# Mutations in a minibinder modelled against RlmN

Target, the probable dual-specificity RNA methyltransferase RlmN of Desulforamulus reducens: MCRNNNNKLNLRDLNQSEIQHFIKDLGEKPFRADQICRWVFAQGVSSFDEMTNLSKGLRAKLNELTTLSQATILTSQVSAKGDTIKFLFGLPDGHAVESVLMKHTYGNSVCVSTQVGCRMGCLFCASTINGLVRNLSPGEIYDQVLGIQRETGERVSHIVIMGAGEPLDNFDNVLKFLENIHAEYGLNIGYRHITLSTCGLVPRMQELALRKLPITLAVSLHAPNDDLRDKLVPINRRYKIHQLIEACSNYIEITGRRITFEYALLSGINDSDEHVRQLAALLKNLLCHINLIPVNPVEEKEFIRTPPEKVERFRQYLEKVGLNVTVRRELGGDIDAACGQLRRRYESKN

Starting binder, 94 residues: SERERRRREFERAIAEGERTVRENDDPGIQIEAYVQIVIAILEFAYDVPDPLGYVAEARRELRELLESGRLTERQKRQVRQLIKILKNLREILQ

The two are predicted to dock like this:
Amino acid sequence: MCRNNNNKLNLRDLNQSEIQHFIKDLGEKPFRADQICRWVFAQGVSSFDEMTNLSKGLRAKLNELTTLSQATILTSQVSAKGDTIKFLFGLPDGHAVESVLMKHTYGNSVCVSTQVGCRMGCLFCASTINGLVRNLSPGEIYDQVLGIQRETGERVSHIVIMGAGEPLDNFDNVLKFLENIHAEYGLNIGYRHITLSTCGLVPRMQELALRKLPITLAVSLHAPNDDLRDKLVPINRRYKIHQLIEACSNYIEITGRRITFEYALLSGINDSDEHVRQLAALLKNLLCHINLIPVNPVEEKEFIRTPPEKVERFRQYLEKVGLNVTVRRELGGDIDAACGQLRRRYESKN
Amino acid sequence: SERERRRREFERAIAEGERTVRENDDPGIQIEAYVQIVIAILEFAYDVPDPLGYVAEARRELRELLESGRLTERQKRQVRQLIKILKNLREILQ
């Protein structure tokens, strides 16, 4: 299918430096690039005519040479409690990705997708069922946030990169997205309000550490030993747990920031007394936090949720050995708002 | 090809970092250049024909810098962190 914009440059795919170079090449003064950045990222305009502090001539030139493409909301679902809204965004090439707005008393959080599909193959994740199709561009990631703000009128204060895809497998686009969303010319979201989740792409984790972004890094651990993790999180066959833990230790030492480990409890699989002992031994010397997550059912992957009393024993053991643990409540389970579920349902019906 | 484009990006990044190390006597500037060299190795390890060779060379040079007597304690910590990263990568690539 042909692209909607005939390969025009999408301004939301650029950072400030790239926009400055583009505008300089048009013969415009540097401050015009700063004005354009604010229109593109802070205001999130959908047309060049909205950029009213630019001359009509410059707006016409931008419209000729560039685009402000944006994702289209195909459908949305509101949870019964009203605190969670799942959106399905259509992309120009006919693919779709999901995003989730989560309303909290402290502010609104948006979970964004970074790829169409995912090559990681994790058994509990719907987004891996059909493999990787492609990376999202920085603008396509940004459009999820802008689209939600436009549709709902809600301000977004927190970003969670836990939707479809492995963000570290889309490294450059995700880093450019982070630059733009954090910037004063963008939504000005503090790095400490941004969480990036990875299943353990170790070389990219180490590169991220050297960039010293003060984001929260979450690691999808899900198993306390290699035999089990090889099955649940197939990237473990390439980067074993000891290499992952070394990367986490290096990350903590370089950045001074704790790592959050995600552990989905799966009945009869990773929730035994032996497993909690192994997990405790693995993490006891790291500056970290542990999120224990009740499993979210995925239609093609039949996992059973660990019983609540067993979850509590798991949590209590970890706390007794000095680890910081939270059991995360499932949000939006009645509308399948867990990672990846909405997109697959829509594509199946069409 | 995309692999060839990424390989050329890698070679350019390495050459630029090595030139900076060669042309500057300031350990702080040299360490920042090695940060960029290590980033390039991490980013392109699977796109180049001998990633272990680049890892070994960078580790050797960083050890020489660490033992030079020219580094502050903060700079020694930075260099040790780079060496640890390269050691972990070496184990992965083997």
């Amino acid at each position: 299918m042909c692209r909607n914009n005939n390969n025009k440059l999408n301004l939301r795919d650029l950072n400030q430096s790239e926009i400055q170079h583009f505008i300089k090449d048009l013969g415009e003064k540097p401050f015009r690039a700063d004005q354009i950045c604010r229109w593109v990222f802070a205001q999130g305009v959908s047309s060049f005519d909205e950029m009213t502090n630019l001359s009509k001539g410059l707006r016409a030139k931008l419209n000729e040479l560039t685009t402000l493409s944006q994702a289209t909301i195909l459908t949305s679902q509101v949870s019964a409690k009203g605190d969670t809204i799942k959106f399905l965004f259509g992309l120009p090439d006919g693919h779709a990705v999901e995003s989730v707005l989560m309303k909290h008393t402290y502010g609104n959080s948006v979970c964004v997708s970074t790829q169409v599909g995912c090559r990681m193959g994790c058994l509990f994740c719907a987004s891996t069922i059909n493999g990787l199709v492609r990376n999202l561009s920085p603008g396509e990631i940004y459009d999820q946030v802008l689209g939600i703000q436009r549709e709902t009128g809600e301000r977004v204060s927190h970003i969670v990169i836990m939707g479809a895809g492995e963000p570290l497998d889309n490294f450059d686009n995700v880093l450019k997205f982070l630059e733009n969303i954090h910037a004063e010319y963008g939504l000005n979201i503090g790095y400490r309000h941004i969480t990036l989740s990875t299943c353990g792409l170790v070389p990219r984790m180490q590169e991220l550490a050297l960039r010293k972004l003060p984001i929260t890094l979450a690691v999808s651990l899900h198993a306390p030993n290699d035999d089990l993790r090889d099955k649940l999180v197939p990237i473990n066959r390439r980067y074993k747990i000891h290499q992952l833990i070394e990367a986490c230790s290096n990350y903590i030492e370089i950045t001074g920031r704790r790592i959050t480990f995600e552990y989905a409890l799966l009945s009869g699989i990773n929730d035994s007394d032996e497993h909690v002992r192994q997990l405790a031994a693995l993490l006891k010397n790291l500056l970290c936090h542990i999120n224990l997550i009740p499993v979210n059912p995925v239609e093609e992957k039949e996992f059973i949720r660990t019983p609540p009393e067993k979850v509590e024993r798991f949590r209590q053991y970890l706390e007794k050995v000095g680890l910081n643990v939270t059991v995360r409540r499932e949000l939006g389970g009645d509308i399948d708002a867990a990672c990846g579920q909405l997109r697959r349902r829509y594509e199946s019906k069409n | 090809s995309e692999r060839e484009r990424r390989r050329r990006e890698f070679e350019r990044a390495i050459a630029e970092g090595e030139r900076t190390v060669r042309e500057n006597d300031d350990p702080g500037i040299q360490i920042e250049a090695y940060v960029q060299i290590v980033i390039a190795i991490l980013e392109f390890a699977y796109d180049v024909p001998d990633p272990l060779g680049y890892v070994a060379e960078a580790r050797r040079e960083l050890r020489e810098l660490l033992e030079s007597g020219r580094l502050t304690e903060r700079q020694k910590r930075q260099v040790r962190q780079l060496i640890k990263i390269l050691k972990n990568l070496r184990e992965i690539l083997q």

The target site is mostly helical. It offers nonpolar side chains (Phe171, Val202, Pro203, Leu210, Ala247, Ile254), acids (Asp172, Glu207, Glu246, Glu253), arginines (Arg204, Arg211, Arg238), amides (Gln206, Gln243, Asn250) and a loop residue, Tyr239.

Structures and outcomes alike are computed, with each mutation judged from a predicted complex rather than measured. Each round modifies the best design so far and is compared with it. The starting binder has no reliably predicted position on the target.

## Binder helices 2 and 4

Round 1 changes leucine 42 to valine and glutamate 43 to isoleucine, both in helix 2, and the variant ranks lower. One mutation shortens a nonpolar side chain and the other removes a charge. Neither design docks convincingly, so contacts cannot explain the difference.

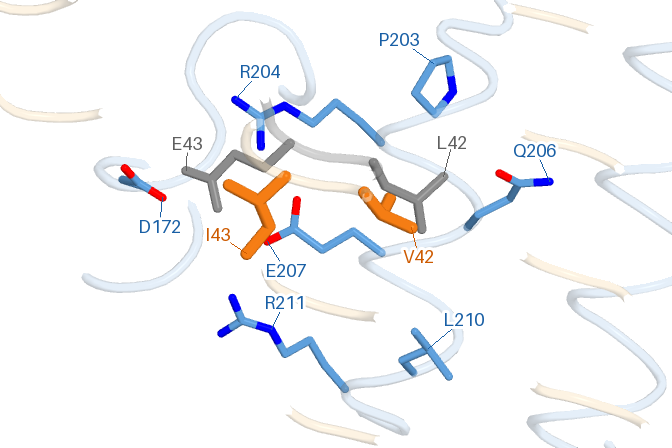
Leucine 42 to valine and glutamate 43 to isoleucine near target Pro203, Gln206 and Glu207, with old side chains gray, new ones orange and target residues blue. The close-ups each come from a single predicted structure, whose polar contacts are dashed; some don't hold up in repeat predictions, and the text doesn't count them.

Round 2 mutates glutamine 81 to tyrosine and isoleucine 92 to threonine in helix 4. The predicted effect is negative. An amide becomes an aromatic ring and a hydrophobic side chain becomes smaller and more polar, but the binder's placement remains too uncertain to assign a cause.

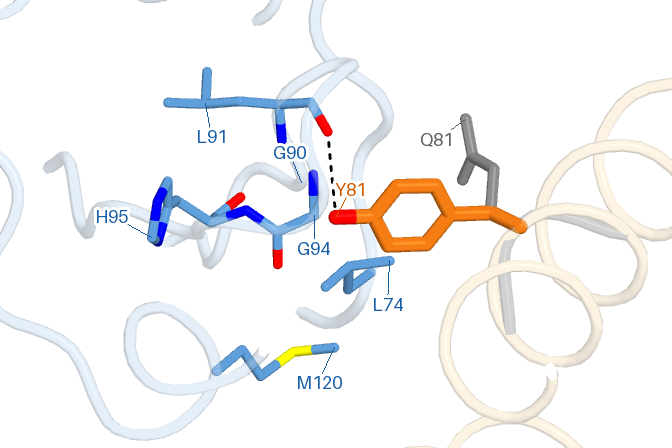
Glutamine 81 to tyrosine, with the old binder laid onto the new pose, near target Leu74, Leu91, His95 and Met120.

Round 3, leucine 42 to methionine, is inferior by the score. The more flexible side chain brings no dependable binding mode to interpret, and the starting sequence remains the best design so far.

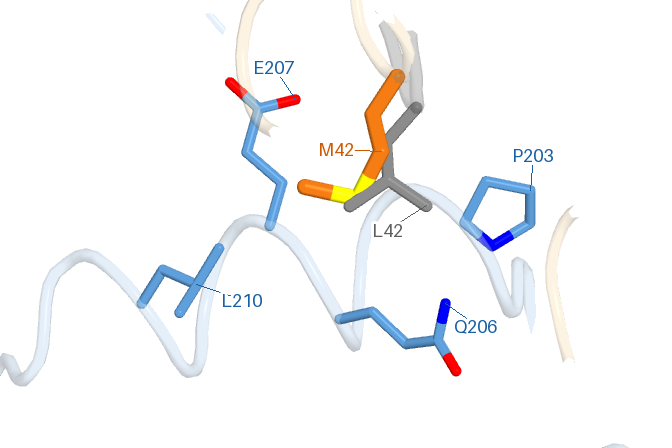
Leucine 42 to methionine with target Pro203, Gln206, Glu207 and Leu210.

Round 4 changes asparagine 88 to leucine and glutamate 91 to serine in helix 4, and is expected to enhance affinity greatly. The binder now adopts a well-defined position. Its Leu88 nestles against target Val202, Gln206, Gln243, Glu246 and Ala247, while Ser91 only grazes Gln243. Leucine plausibly suits the nonpolar residues and the carbon stems of their polar neighbours, and losing Glu91 may ease repulsion from target Glu246. The two contributions cannot be separated, and both mutations are kept.

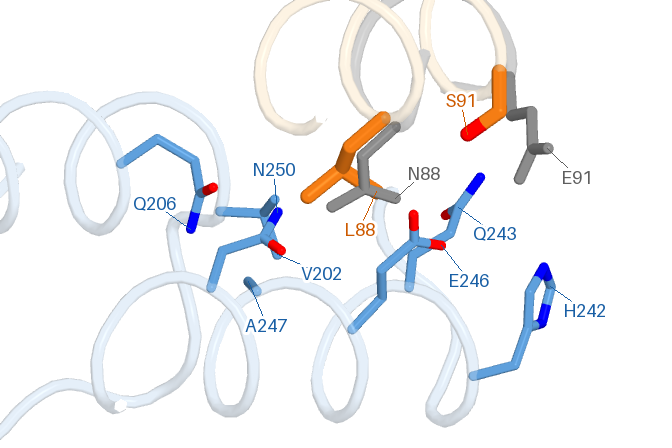
Asparagine 88 to leucine and glutamate 91 to serine with target Val202, Gln206, Gln243, Glu246 and Ala247.

## Helix 4 beside target Leu210, Gln243 and Glu253

Round 5, leucine 82 to valine, leaves the ranking essentially unchanged. Binder Leu82 rests against target Leu210, which the shorter valine hardly reaches. Elsewhere, binder Ser91 gains a hydrogen bond to target Gln243, perhaps offsetting the thinner contact. Leucine stays.

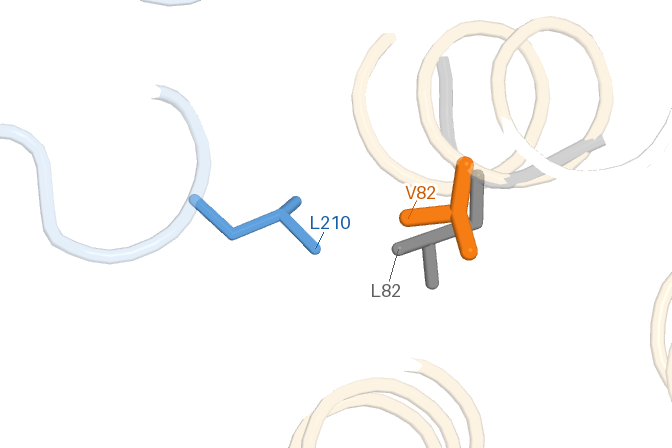
Leucine 82 to valine beside target Leu210.

Round 6 mutates serine 91 to isoleucine, and the predicted effect is strongly negative. Serine makes only slight contact with target Gln243, yet with isoleucine the complex can no longer be modelled with confidence. A bulky, branched side chain with no hydroxyl may fit poorly beside this amide. Serine is retained.

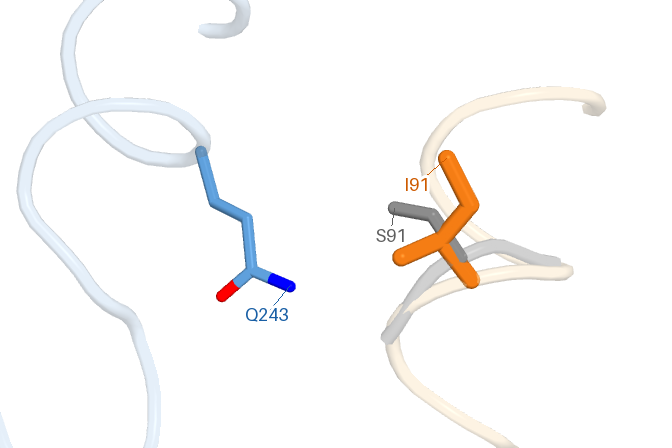
Serine 91 to isoleucine beside target Gln243.

Round 7, leucine 82 to tyrosine, ranks higher. Like leucine, the tyrosine lies against target Leu210, and its ring may offer a broader nonpolar surface. The hydrogen bond from binder Ser91 to target Gln243 also appears, but it accompanied valine too, without a net gain. Tyr82 joins the best design so far.

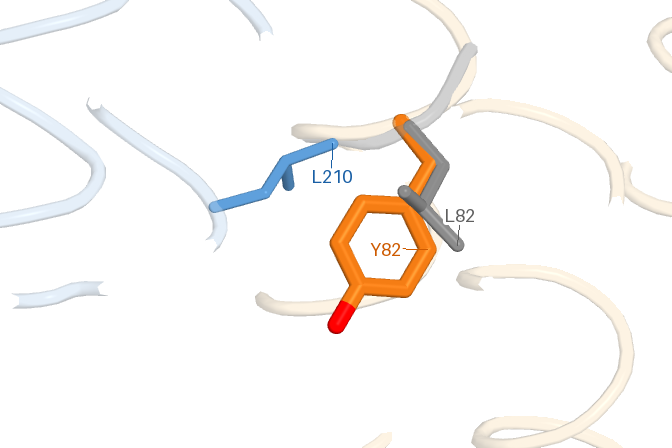
Leucine 82 to tyrosine beside target Leu210.

Round 8 combines tyrosine 82 to valine with lysine 84 to threonine and is far inferior by the score. Beforehand, binder Tyr82 contacts target Leu210 and binder Lys84 forms a salt bridge with target Glu253. Afterwards, the binder has no dependable placement. Valine was tolerated in round 5, which casts suspicion on the lost positive charge, although the threonine is not tested alone. Neither mutation is kept.

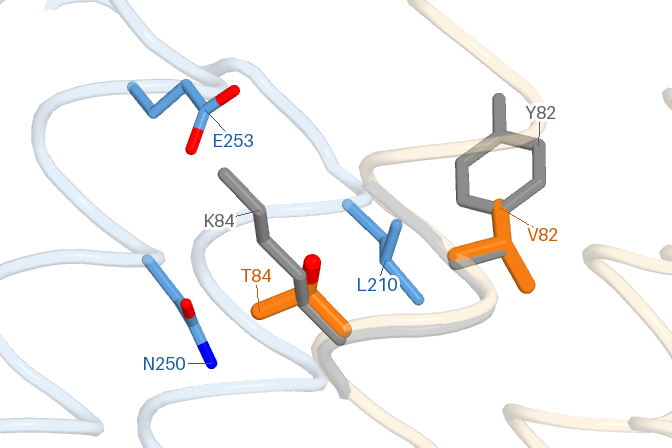
Tyrosine 82 to valine and lysine 84 to threonine, with the variant laid onto the earlier design's pose, near target Leu210, Asn250 and Glu253.

## The surface around target Pro203 and Arg238

Round 9, tyrosine 46 to histidine in helix 2, is expected to reduce affinity. The tyrosine leans against target Arg238, whereas histidine forms a hydrogen bond to it. Tyrosine's larger ring may be worth more here than a polar bond that must compete with water, and it stays.

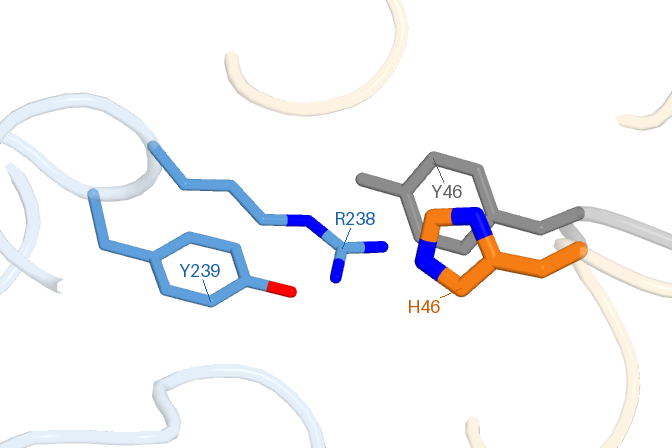
Tyrosine 46 to histidine with target Arg238 and Tyr239.

Round 10 repeats leucine 42 to methionine, now in a docked binder, and the variant ranks much lower. Leucine contacts target Pro203, Gln206 and Glu207, while methionine keeps the latter pair but loses Pro203. A new backbone hydrogen bond from binder Ile85 to target Gln206 does not compensate. Leucine's branched shape probably fills this space better than a flexible, unbranched chain, and the mutation is dropped.

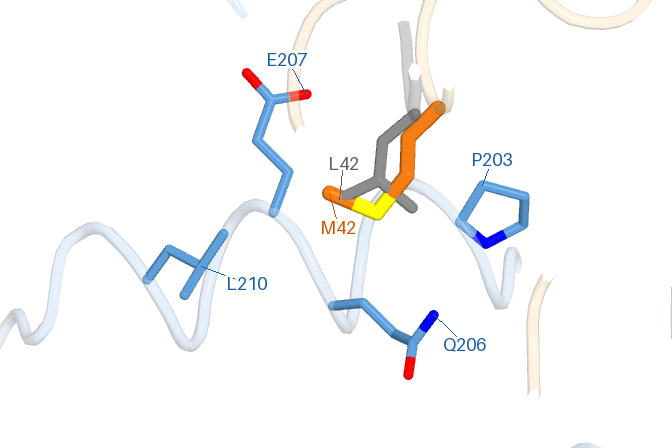
Leucine 42 to methionine against target Pro203, Gln206, Glu207 and Leu210.

Round 11 pairs leucine 42 to valine with tyrosine 46 to tryptophan, with a large negative predicted effect. Valine keeps target Pro203 but loses Gln206 and Glu207. Tryptophan meets Pro203 instead of Arg238, and binder Ile92 also comes to touch Pro203. Extra contact with the proline thus seems a poor substitute for the original fit. Either mutation could be responsible, and both are discarded.

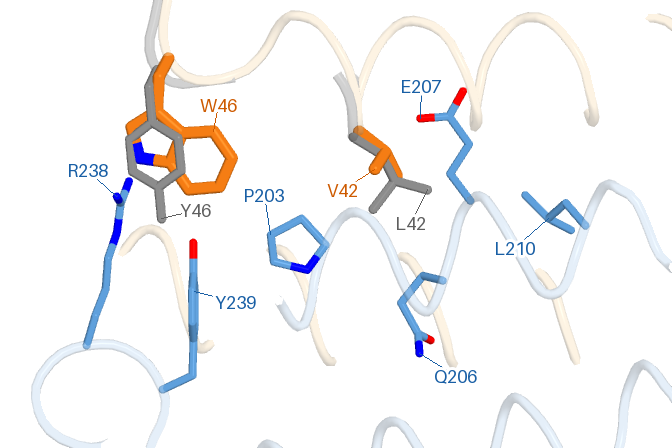
Leucine 42 to valine and tyrosine 46 to tryptophan with target Pro203, Gln206, Glu207, Arg238 and Tyr239.

Round 12 changes lysine 84 to serine and isoleucine 92 to methionine, and is expected to reduce affinity sharply. Serine gives up the salt bridge with target Glu253 and merely brushes Asn250. Methionine keeps isoleucine's contacts with target Val202 and Tyr239 but trades Gln243 for Pro203. Elsewhere, binder Leu42 loses Pro203 and Ser91 loses its hydrogen bond, while the Ile85 backbone bonds to Gln206. Both the missing charge and the rearranged packing may contribute, and neither mutation is retained.

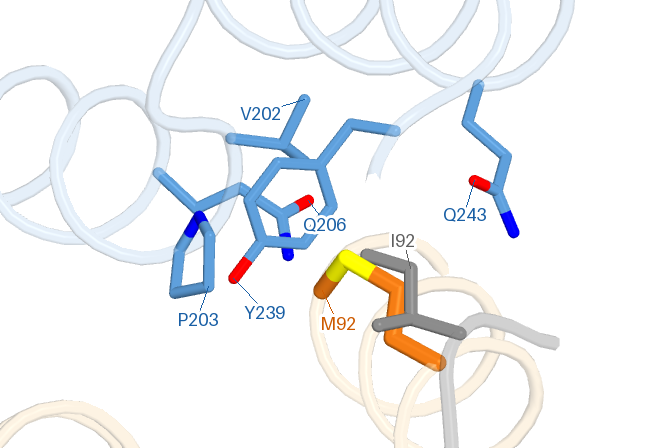
Isoleucine 92 to methionine with target Val202, Pro203, Tyr239 and Gln243.

## Charged positions and the interface periphery

Round 13 mutates glutamine 36 to glutamate and glutamate 43 to lysine in helix 2, and returns tyrosine 82 to leucine. The variant is superior by the score. Binder Glu43 sits close to the like charges of target Asp172 and Glu207, and lysine forms salt bridges with both, though it is itself near target Arg204 and Arg211. Position 36 makes no persistent contact before or after, Leu82 keeps the contact with target Leu210, and the Ser91 hydrogen bond disappears. The charge reversal is the likeliest cause of the gain, but it is not isolated. All three mutations are carried forward.

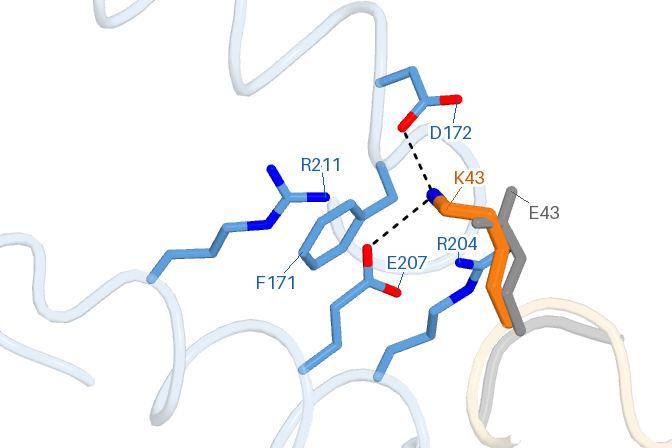
Glutamate 43 to lysine among target Asp172, Arg204, Glu207 and Arg211.

Round 14 combines arginine 6 to alanine in helix 1 with leucine 82 to alanine and lysine 84 to arginine. It ranks lower. Ala6 removes a positive charge near target Arg204, and Arg84 preserves the salt bridge with target Glu253, but Ala82 no longer reaches target Leu210. That lost hydrophobic contact is a plausible cause, though the other mutations may share in it. None is kept.

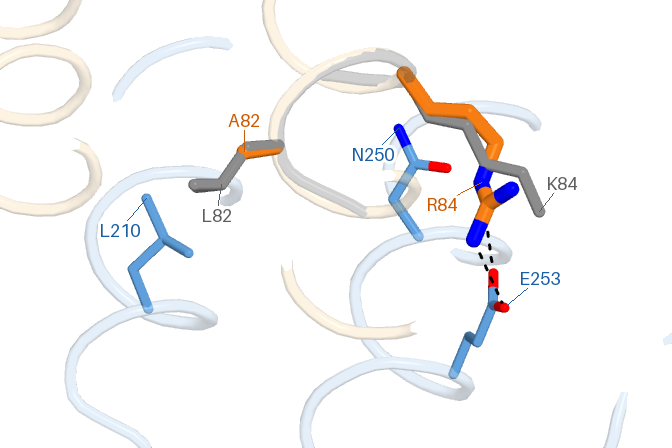
Leucine 82 to alanine and lysine 84 to arginine with target Leu210, Asn250 and Glu253.

Round 15 changes glutamate 18 to lysine in helix 1 and alanine 45 to valine in helix 2, and the predicted effect is positive. Neither position contacts the target consistently, before or after. However, the backbones of binder Lys43 and Ile85 gain hydrogen bonds to target Arg204 and Gln206, respectively, and Ser91 regains its bond to Gln243. The mutations may subtly change how the helices sit, but their own contacts do not explain the gain. Both are kept.

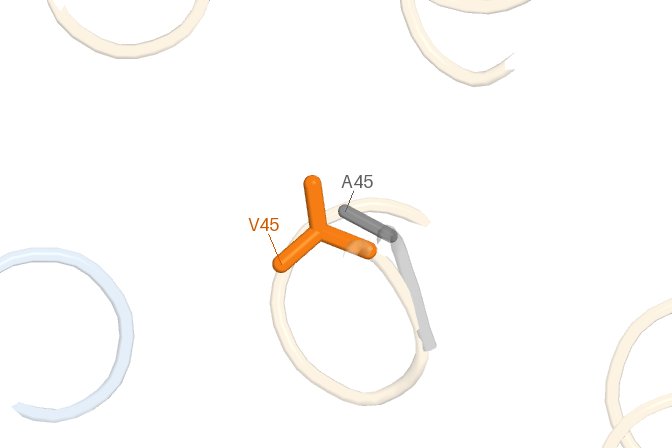
Alanine 45 to valine, with no target residue close enough to be drawn.

## The resulting interface

The round 15 design is the best overall, ranking far above the start with a confidently predicted interface. It differs from the start at Lys18, Glu36, Lys43, Val45, Leu88 and Ser91.

Final sequence: SERERRRREFERAIAEGKRTVRENDDPGIQIEAYVEIVIAILKFVYDVPDPLGYVAEARRELRELLESGRLTERQKRQVRQLIKILKLLRSILQ

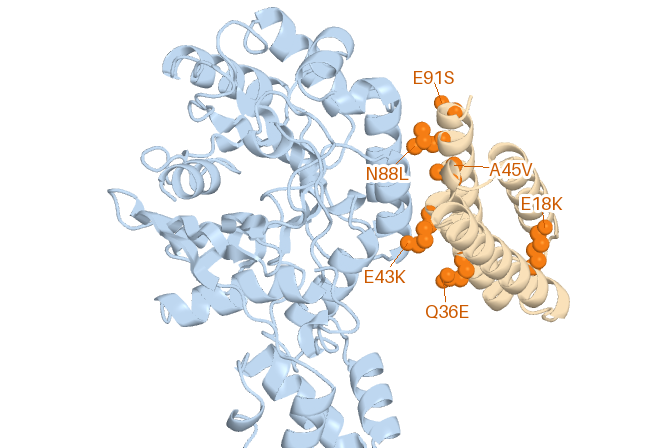
The whole final complex, with the target pale blue, the binder pale orange and side chains that differ from the start as orange spheres.

The predictions favor a nonpolar face formed by binder helices 2 and 4. Leu88 and Ile92 cover the target around Val202 and Gln243, and Leu42 spans target Pro203, Gln206 and Glu207. Binder Val38, Ile39, Leu82 and Ile85 gather around target Leu210, although only position 82 is varied, and it accommodates leucine, tyrosine or valine.

Around this face, the predictions favor positive side chains at binder position 43, facing target Asp172 and Glu207, and at position 84, facing Glu253. They also favor a small polar residue at 91 beside target Gln243, and tyrosine at 46, which in the final model hydrogen bonds to target Tyr239. Binder Gln81 adds a hydrogen bond to the backbone of target Glu253.

On single-mutation evidence, the substitutions to avoid are methionine at 42, histidine at 46 and isoleucine at 91. Less directly, the combined mutations argue against an acid at 43, alanine at 82 and a short, uncharged residue at 84.